Student: The target is an integrase SAM-like N-terminal domain-containing protein.

Target sequence: MDITEALEQSQPGLVGRVKDAIHKHKLNQRSEQTYLHWITRFVLFNDMKDPDALANEDRQKFLDYLSERMRVSRARFNQASQALTFFYEDVLGKTPAGDNGCAAA

Starting minibinder sequence: SREERREILLRALYEHALREGLDELQAIVTLMEIIAGTDDEEAKREIAERAYRAFRRRGYSEEEAKERLAEAFYGGNPSEEERRRFYRWLEEAQ

Predicted complex (target, then binder):
């Protein structure tokens, strides 16, 4: 079972949302595979929690884990960071603090 | 169940590593690194045992296998206490 099928079985509906966002932003298949890989690792790190319940703090904990404990290369860290930015903004619809929209939103 | 969903993803990541050209040992060590930061002690133990067996099948001595695994499990330089606890833990799993 590949990562795409496994993620769909583990988190129903999530792969469809990722693929829709990939298509919307015209990202290639290599980016899709890279992002699915990091999203899968992130889901595992957060003990299979519902992705829609994840906060910005959860993303920061994962990135800190990669840099401080696992000490991954800068290239891997940047790749993970990019994948999670895509995941939060384009898949989950969550923006970092400082969104220039309406404060009432 | 949460445990079943985790196993599905771990297996897929292992198979992905093999397809990317990693050998069995590299793949299982990658899983250990992924799960070492979680609170699931049962899963950590199971994966550490699998990794140990993979090292031994590759011809690493018992000491070399334990040392490499402890470094992967604790993400670098484990303390002497962490090393002893990890070694005891591995021996009990066998």
């Amino acid at each position: 079972m590949d990562i795409t099928e496994a993620l769909e079985q583990s988190q129903p509906g999530l792969v469809g949302r990722v693929k829709d966002a990939i298509h919307k932003h015209k990202l290639n298949q290599r980016s899709e595979q890279t992002y699915l890989h990091w999203i899968t690792r992130f889901v595992l790190f957060n003990d299979m929690k519902d992705p829609d319940a994840l906060a910005n703090e959860d993303r920061q904990k994962f990135l800190d884990y990669l840099s401080e404990r696992m000490r991954v290369s800068r290239a891997r860290f940047n790749q993970a960071s990019q994948a999670l930015t895509f995941f939060y903004e384009d898949v989950l619809g969550k923006t970092p603090a400082g969104d220039n929209g309406c404060a009432a939103a | 169940s949460r445990e079943e969903r985790r196993e599905i993803l771990l297996r897929a990541l292992y198979e992905h590593a093999l397809r990317e050209g990693l050998d069995e040992l590299q793949a299982i060590v990658t899983l250990m690194e992924i799960i070492a930061g979680t609170d699931d002690e049962e899963a950590k133990r199971e994966i550490a045992e699998r990794a140990y067996r993979a090292f031994r099948r590759r011809g690493y001595s018992e000491e070399e296998a334990k040392e490499r695994l402890a470094e992967a499990f604790y993400g670098g330089n484990p303390s002497e206490e962490e090393r002893r606890r990890f070694y005891r833990w591995l021996e009990e799993a066998q």

All structures and binding effects discussed here are computed predictions, not measurements.

How does R6W/A12L fare? In the binder's first helix, Arg6 rests against target Leu44 and Met48, and Ala12 against target Ile3.

Tutor: This variant is predicted to bind far worse. It cannot be placed on the target with confidence. Both replacements add bulk and may crowd the interface, but their effects can't be separated.

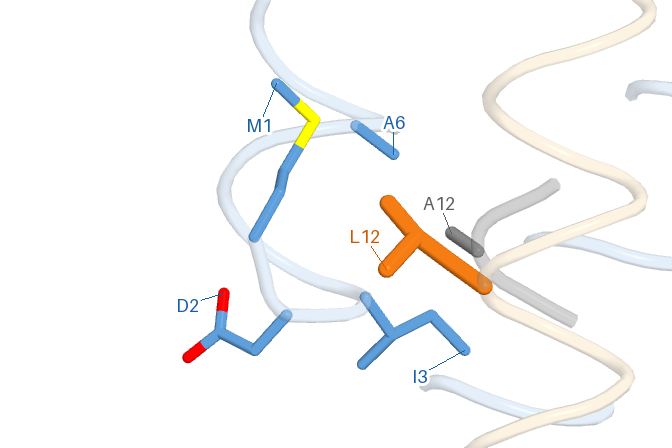
A12L beside target Met1, Asp2, Ile3 and Ala6, with the old side chain gray, the new one orange and target residues blue. Dashes in these pictures mark polar contacts in a single prediction; some don't hold up in repeat predictions, and the text doesn't count them.

Student: What about R5V/G75M? Binder Arg5, in helix 1, touches target Ser10 and Met48 and hydrogen-bonds with both through backbone atoms. Loop residue Gly75 grazes target Arg69 and Met70.

Tutor: Predicted binding is reduced. Met75 reaches target Tyr65, Arg69 and Met70, but Val5 touches only Ser10, and binder Leu9 loses target Leu7 and Thr40. The losses along helix 1 may outweigh the new loop contacts.

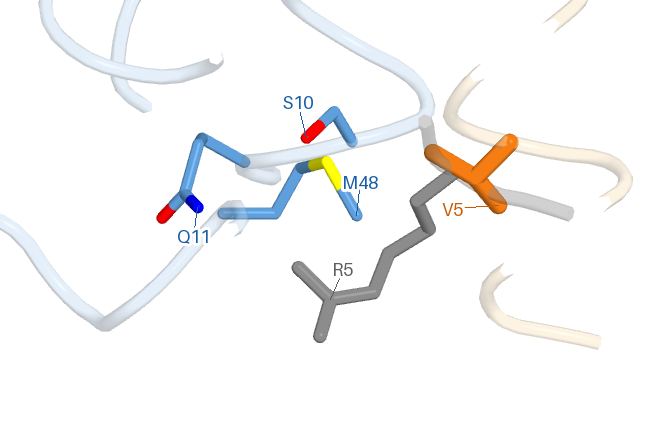
R5V with target Ser10, Gln11 and Met48.

Student: And L10D/I34L? Binder Leu10 in helix 1 and Ile34 in helix 2 both touch target Leu44, and Ile34 also meets target Arg41.

Tutor: That is a much poorer predicted binder, with no reliable bound arrangement. Burying aspartate's charge against a leucine is probably costly, though the altered shape at 34 may contribute.

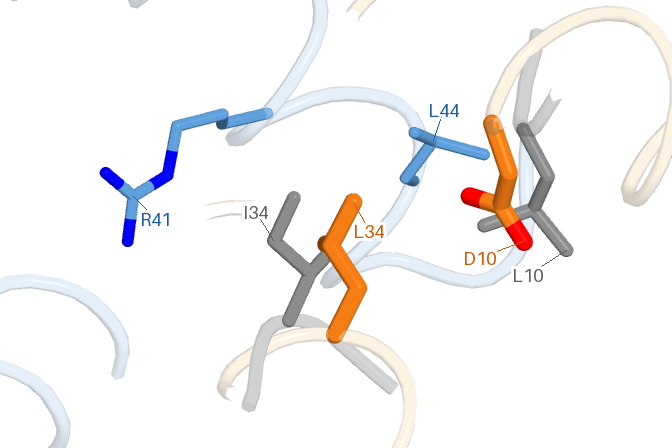
L10D/I34L with target Arg41 and Leu44.

Student: E15K reverses a charge in helix 1, where binder Glu15 hydrogen-bonds to the backbone of target Met1. What happens?

Tutor: Predicted binding is essentially unchanged, and the parent sequence stays. Lys15 only brushes Met1, and binder Arg5 loses its backbone hydrogen bond with target Ser10. The bond to Met1 seems to contribute little, perhaps because chain ends are often mobile.

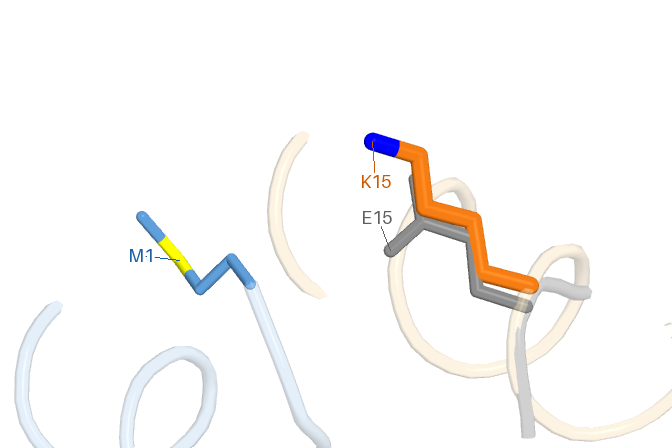
E15K beside target Met1.

Student: What does I34G do, removing the binder side chain that meets target Arg41 and Leu44?

Tutor: It is predicted to be harmful, and the binder's placement becomes uncertain. Glycine offers no hydrophobic side chain and tends to destabilize helices, so either effect could be responsible.

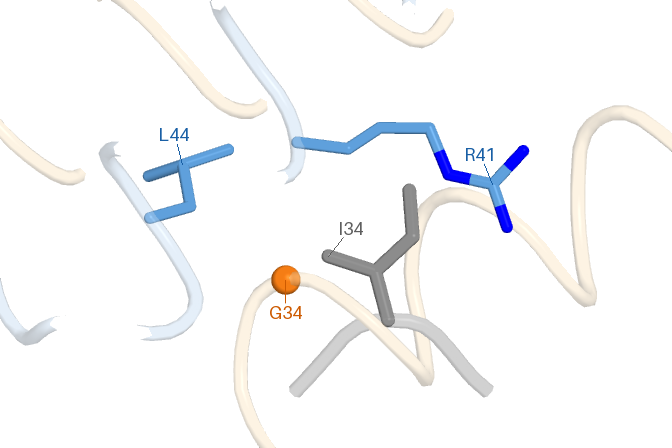
I34G with target Arg41 and Leu44.

Student: How about H16E? Binder His16, in helix 1, lies against target Ile3.

Tutor: This variant is predicted to bind better. Glu16 keeps the Ile3 contact and hydrogen-bonds to target His37, while binder Phe73 gains packing and a backbone hydrogen bond with target Arg69. A carboxylate is a good acceptor for histidine's ring NH, which may explain the gain. H16E joins the parent sequence.

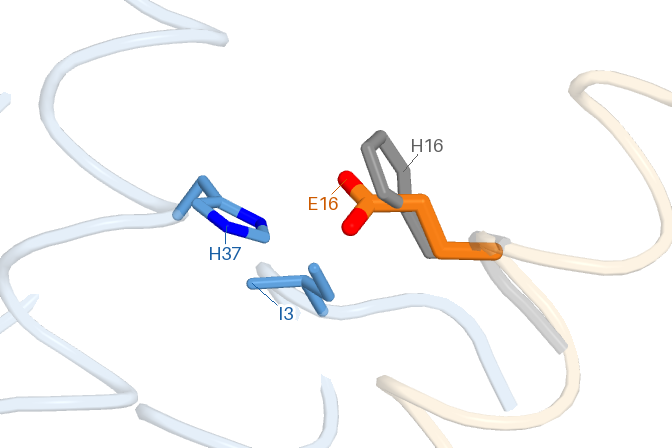
H16E with target Ile3 and His37.

Student: R5Q/L13E alters helix 1 twice. Binder Arg5 bonds to the backbones of target Ser10 and Met48, and Leu13 touches target Ile3 and Thr40. What is the result?

Tutor: Predicted binding is sharply reduced. Glu13 keeps those neighbours and forms a salt bridge with target Arg41, but Gln5 loses Met48. Binder Glu16 also loses its bond to target His37, and binder Arg2 its bridge to target Asp47. One new salt bridge may not repay these losses and the cost of a charge beside Ile3.

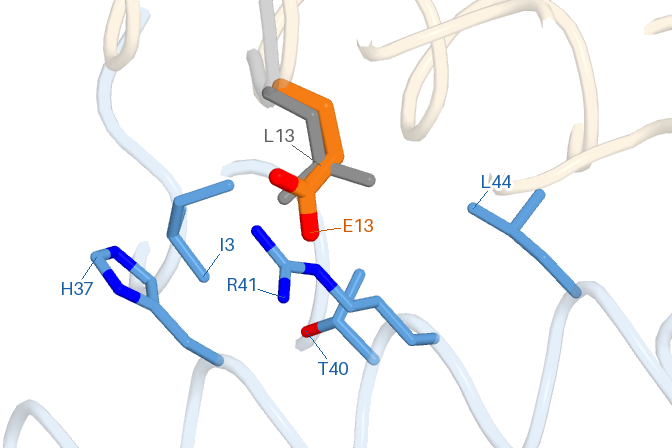
L13E among target Ile3, His37, Thr40, Arg41 and Leu44.

Student: And R5V/A36Y? Binder Arg5 spans target Ser10 and Met48, while Ala36 in helix 2 hardly reaches target Tyr65 and Arg69.

Tutor: The variant is predicted to bind more weakly. Tyr36 lies against Arg69 and hydrogen-bonds to it, but Val5 again touches only Ser10, and binder Phe73 loses its bond with Arg69. Losing arginine's reach is a plausible cause, although R5V is never seen alone.

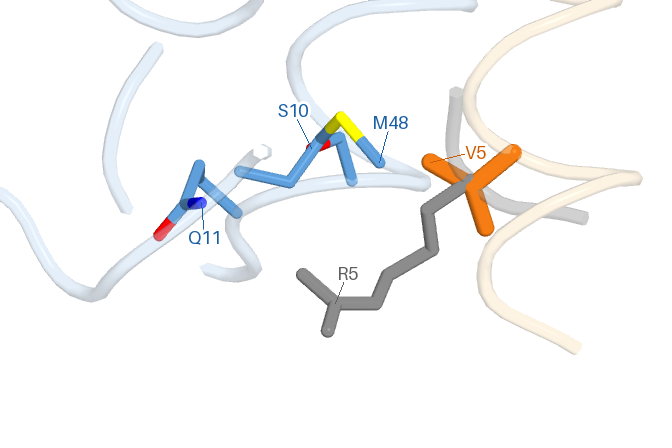
R5V near target Ser10, Gln11 and Met48.

Student: What of L9P/F73V? Binder Leu9, in helix 1, sits among target Ala6, Leu7, Ser10, Thr40, Leu44 and Met48. Phe73, in helix 4, contacts target Arg69.

Tutor: The pair is predicted to be very harmful, and no dependable complex emerges. Proline probably distorts helix 1 and leaves a largely hydrophobic pocket underfilled, though Val73 may share the blame.

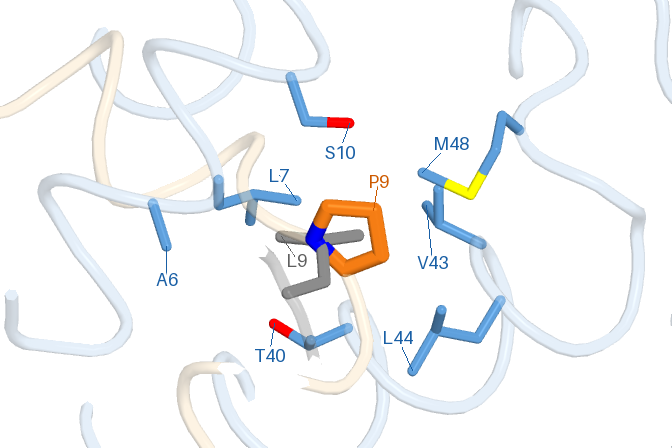
L9P laid onto the parent's pose, with target Ala6, Leu7, Ser10, Thr40, Val43, Leu44 and Met48.

Student: What about I8L/E33Q? Binder Ile8, in helix 1, touches target Ala6 and Gln9. Glu33, in helix 2, touches target Met70 and has a backbone hydrogen bond with target Tyr65.

Tutor: Predicted binding is greatly improved, and both replacements enter the parent sequence. Leu8 now meets target Met1 and Gln9, while Gln33 keeps the old contacts. Binder Tyr74 gains a backbone hydrogen bond with target Arg69, though it and Phe73 stop packing there. Leucine's preference for helices may help, as may removing a charge beside Met70, but neither can be credited alone.

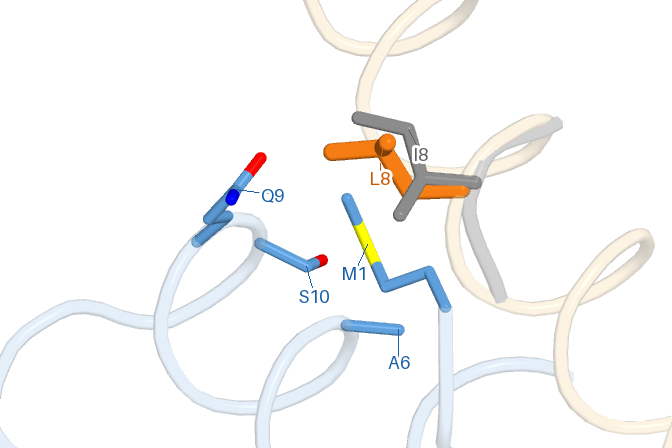
I8L with target Met1, Ala6, Gln9 and Ser10.

Student: Binder Phe73 now only skims target Arg69. How does F73H fare?

Tutor: It is predicted to bind much more weakly. His73 hydrogen-bonds to Arg69 through both backbone and side chain, while binder Tyr74 loses its bond there. These contacts don't explain so large a drop. Perhaps phenylalanine supports the binder's own hydrophobic core.

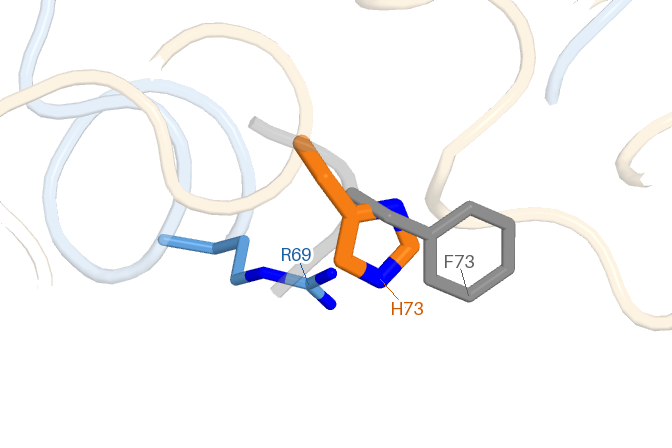
F73H beside target Arg69.

Student: And D39E/F73H? That adds a replacement at binder Asp39, a loop residue with no consistent target contact.

Tutor: This is a poorer predicted binder than the parent sequence, though by less than F73H alone. His73 makes the same bonds as before, and Glu39 forms a salt bridge with target Lys61. The longer acid may recover part of the loss, but neither replacement is kept.

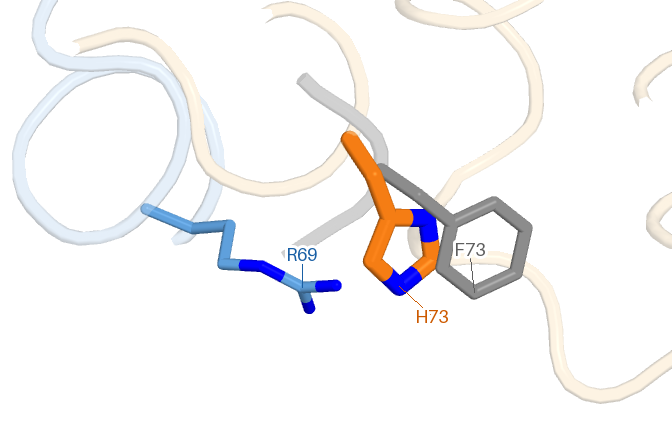
F73H with target Arg69.

Student: What does T30F do? Binder Thr30, in helix 2, makes only glancing contact with target Arg41.

Tutor: It is predicted to be harmless but no real help, so Thr30 stays. Phe30 lies against Arg41, while binder Gln33 loses target Met70. The gain and loss may roughly cancel.

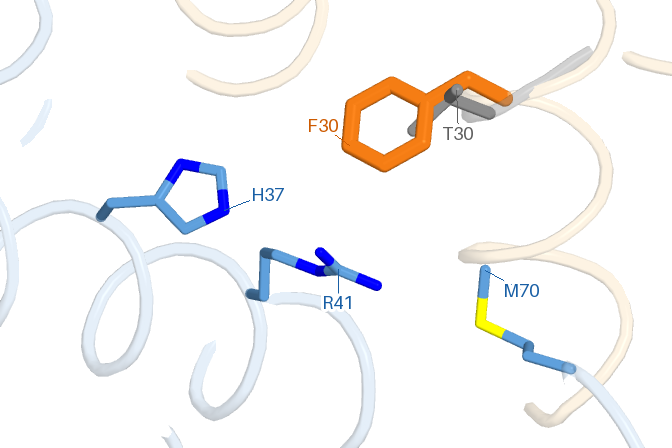
T30F with target His37, Arg41 and Met70.

Student: How about F73Y/Y74W in helix 4? Binder Phe73 grazes target Arg69, and Tyr74 has a backbone hydrogen bond with it.

Tutor: That variant is predicted to bind far worse. Both new rings touch Arg69, and the backbone bond shifts to position 73. The contacts offer no clear explanation, though larger rings might fit poorly within the binder.

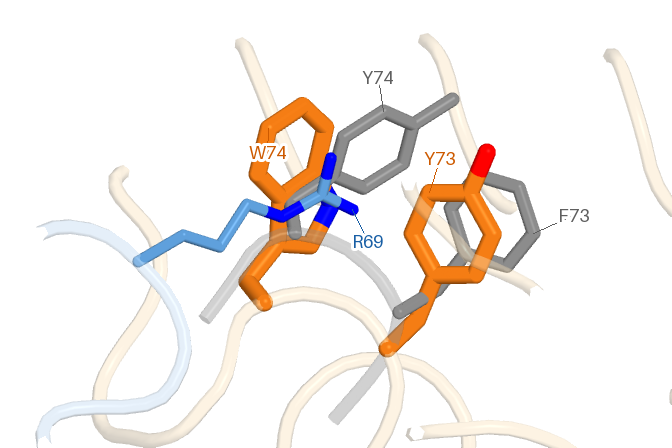
F73Y/Y74W beside target Arg69.

Student: And L10V/E49A? Binder Leu10 touches target Leu44, while Glu49, in helix 3, has no lasting contact with the target.

Tutor: The pair is predicted to be helpful, and both are carried into the parent sequence. Val10 still meets Leu44, Ala49 stays off the interface, and binder Glu16 gains packing against target His37. Helix 1 may settle more closely, or alanine may stabilize helix 3, but the contacts don't decide between these.

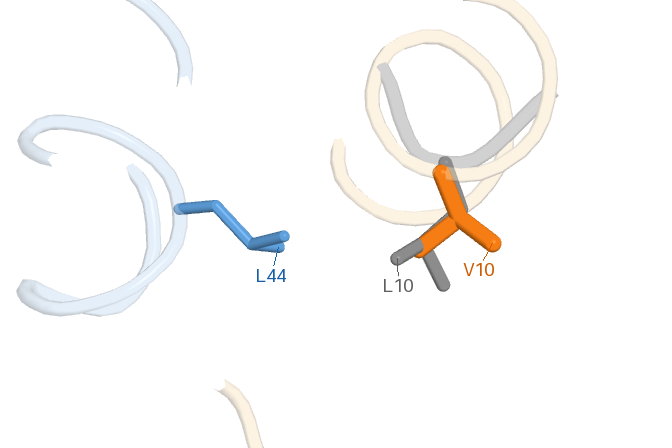
L10V beside target Leu44.

Student: What happens with G37F? Binder Gly37, in helix 2, has a backbone hydrogen bond with target Tyr65.

Tutor: Predicted binding is greatly reduced. Phe37 touches target Phe45 and Tyr65, but the hydrogen bond disappears. Binder Ile34 and Thr38 both lose Phe45, and Ile34 also loses target Met70. Glycine probably permits a close approach that the ring obstructs.

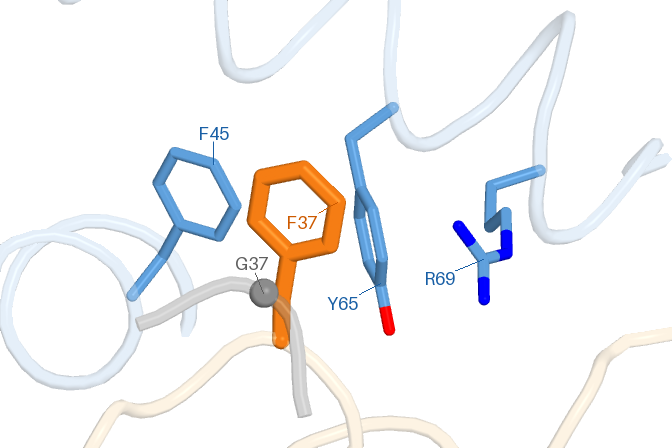
G37F with target Phe45, Tyr65 and Arg69.

Student: What about R5Y/Q33W? Binder Arg5 holds target Ser10 and Met48, and Gln33 contacts target Tyr65 and Met70.

Tutor: This is a far poorer predicted binder. Trp33 keeps the backbone bond and spreads over target Tyr65, Leu66 and Met70, but binder Ile34 loses Met70. Tyr5 touches target Gln9 and Ser10 without arginine's hydrogen bonds, and neither it nor binder Arg6 reaches Met48. The rings may displace more useful contacts than they add.

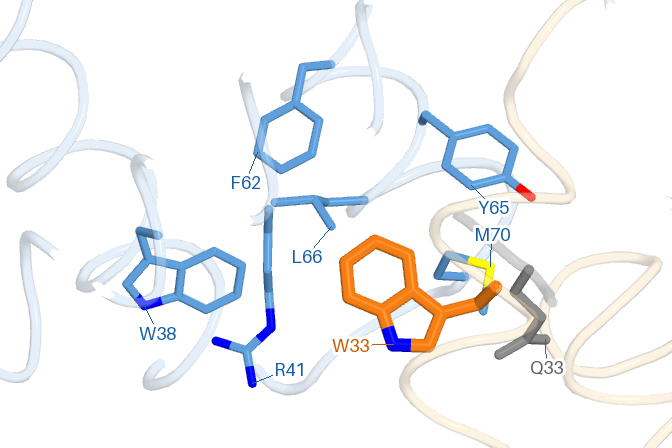
Q33W among target Trp38, Arg41, Phe62, Tyr65, Leu66 and Met70.

Student: And L8M/G75W? Binder Leu8 meets target Met1 and Gln9, and Gly75 lightly brushes target Arg69 and Arg71.

Tutor: It is predicted to bind worse. Met8 keeps leucine's partners, and Trp75 rests against target Tyr65 and Arg69, hydrogen-bonding to Tyr65. However, binder Tyr74 loses its bond with Arg69, and binder Leu9 loses target Leu7. The loop may need glycine's flexibility, though Met8 could also matter.

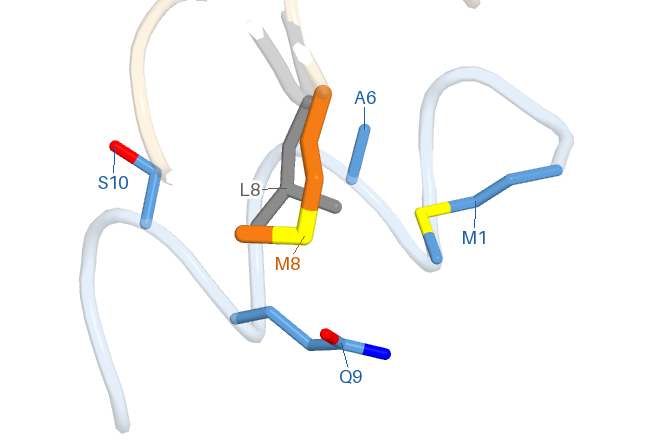
L8M with target Met1, Ala6, Gln9 and Ser10.

Student: How does E16V/I34V fare? Binder Glu16 touches target Ile3 and bonds to His37, while binder Ile34 contacts target Arg41, Leu44, Phe45 and Met70.

Tutor: This variant is predicted to bind much more weakly. Val16 retains only Ile3, and Val34 only Leu44 and Phe45. Valine's side chain cannot hydrogen-bond and is shorter than isoleucine's, so both replacements plausibly contribute.

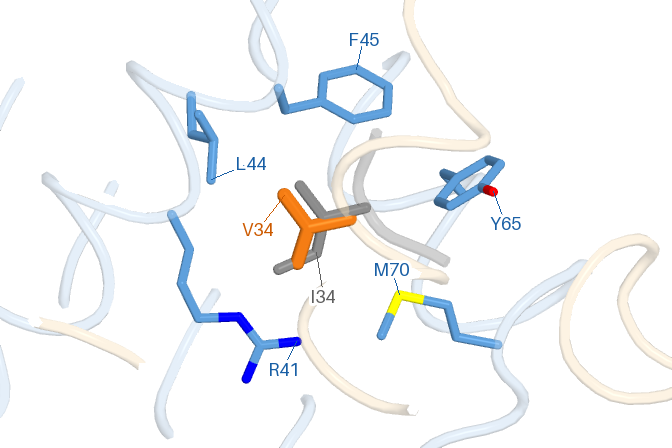
I34V with target Arg41, Leu44, Phe45, Tyr65 and Met70.

Student: Which design comes out best overall?

Tutor: The one carrying I8L/L10V/H16E/E33Q/E49A. It is predicted to bind far more tightly than the starting design, and its interface is modelled with confidence.

Final sequence: SREERRELLVRALYEEALREGLDELQAIVTLMQIIAGTDDEEAKREIAARAYRAFRRRGYSEEEAKERLAEAFYGGNPSEEERRRFYRWLEEAQ

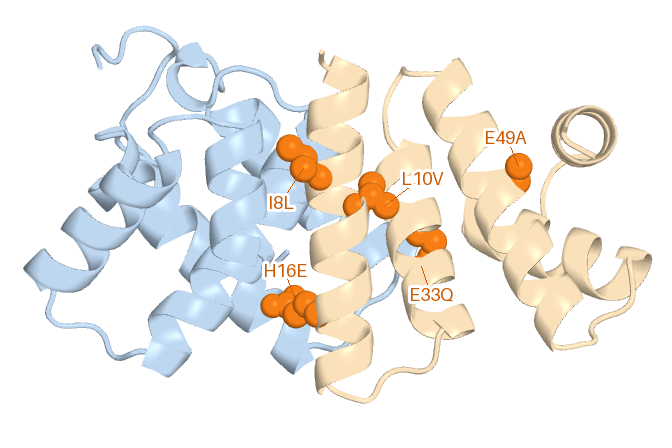
The final complex, with the target pale blue, the binder pale orange and side chains that differ from the start as orange spheres.

Student: So what does this target want from a binder?

Tutor: The predictions favor a hydrophobic centre, with binder Leu9, Val10, Leu13 and Ile34 covering the target surface around Ile3, Thr40, Leu44, Phe45 and Met48. Around it, they favor a hydrogen-bond acceptor at binder position 16 for target His37, and probably a long donor, Arg5, for the backbones of target Ser10 and Met48. Binder Leu8 and neutral Gln33 are favored as a pair, as are Val10 and Ala49. Near target Tyr65 and Arg69, the preference is for a tiny Gly37 and a nonpolar Phe73.

They disfavor glycine at binder position 34, a bulky ring at 37 and histidine at 73. Paired replacements also caution against acids at 10 or 13, proline at 9 and large residues at 75. An added contact is seldom predicted to help when it costs existing ones.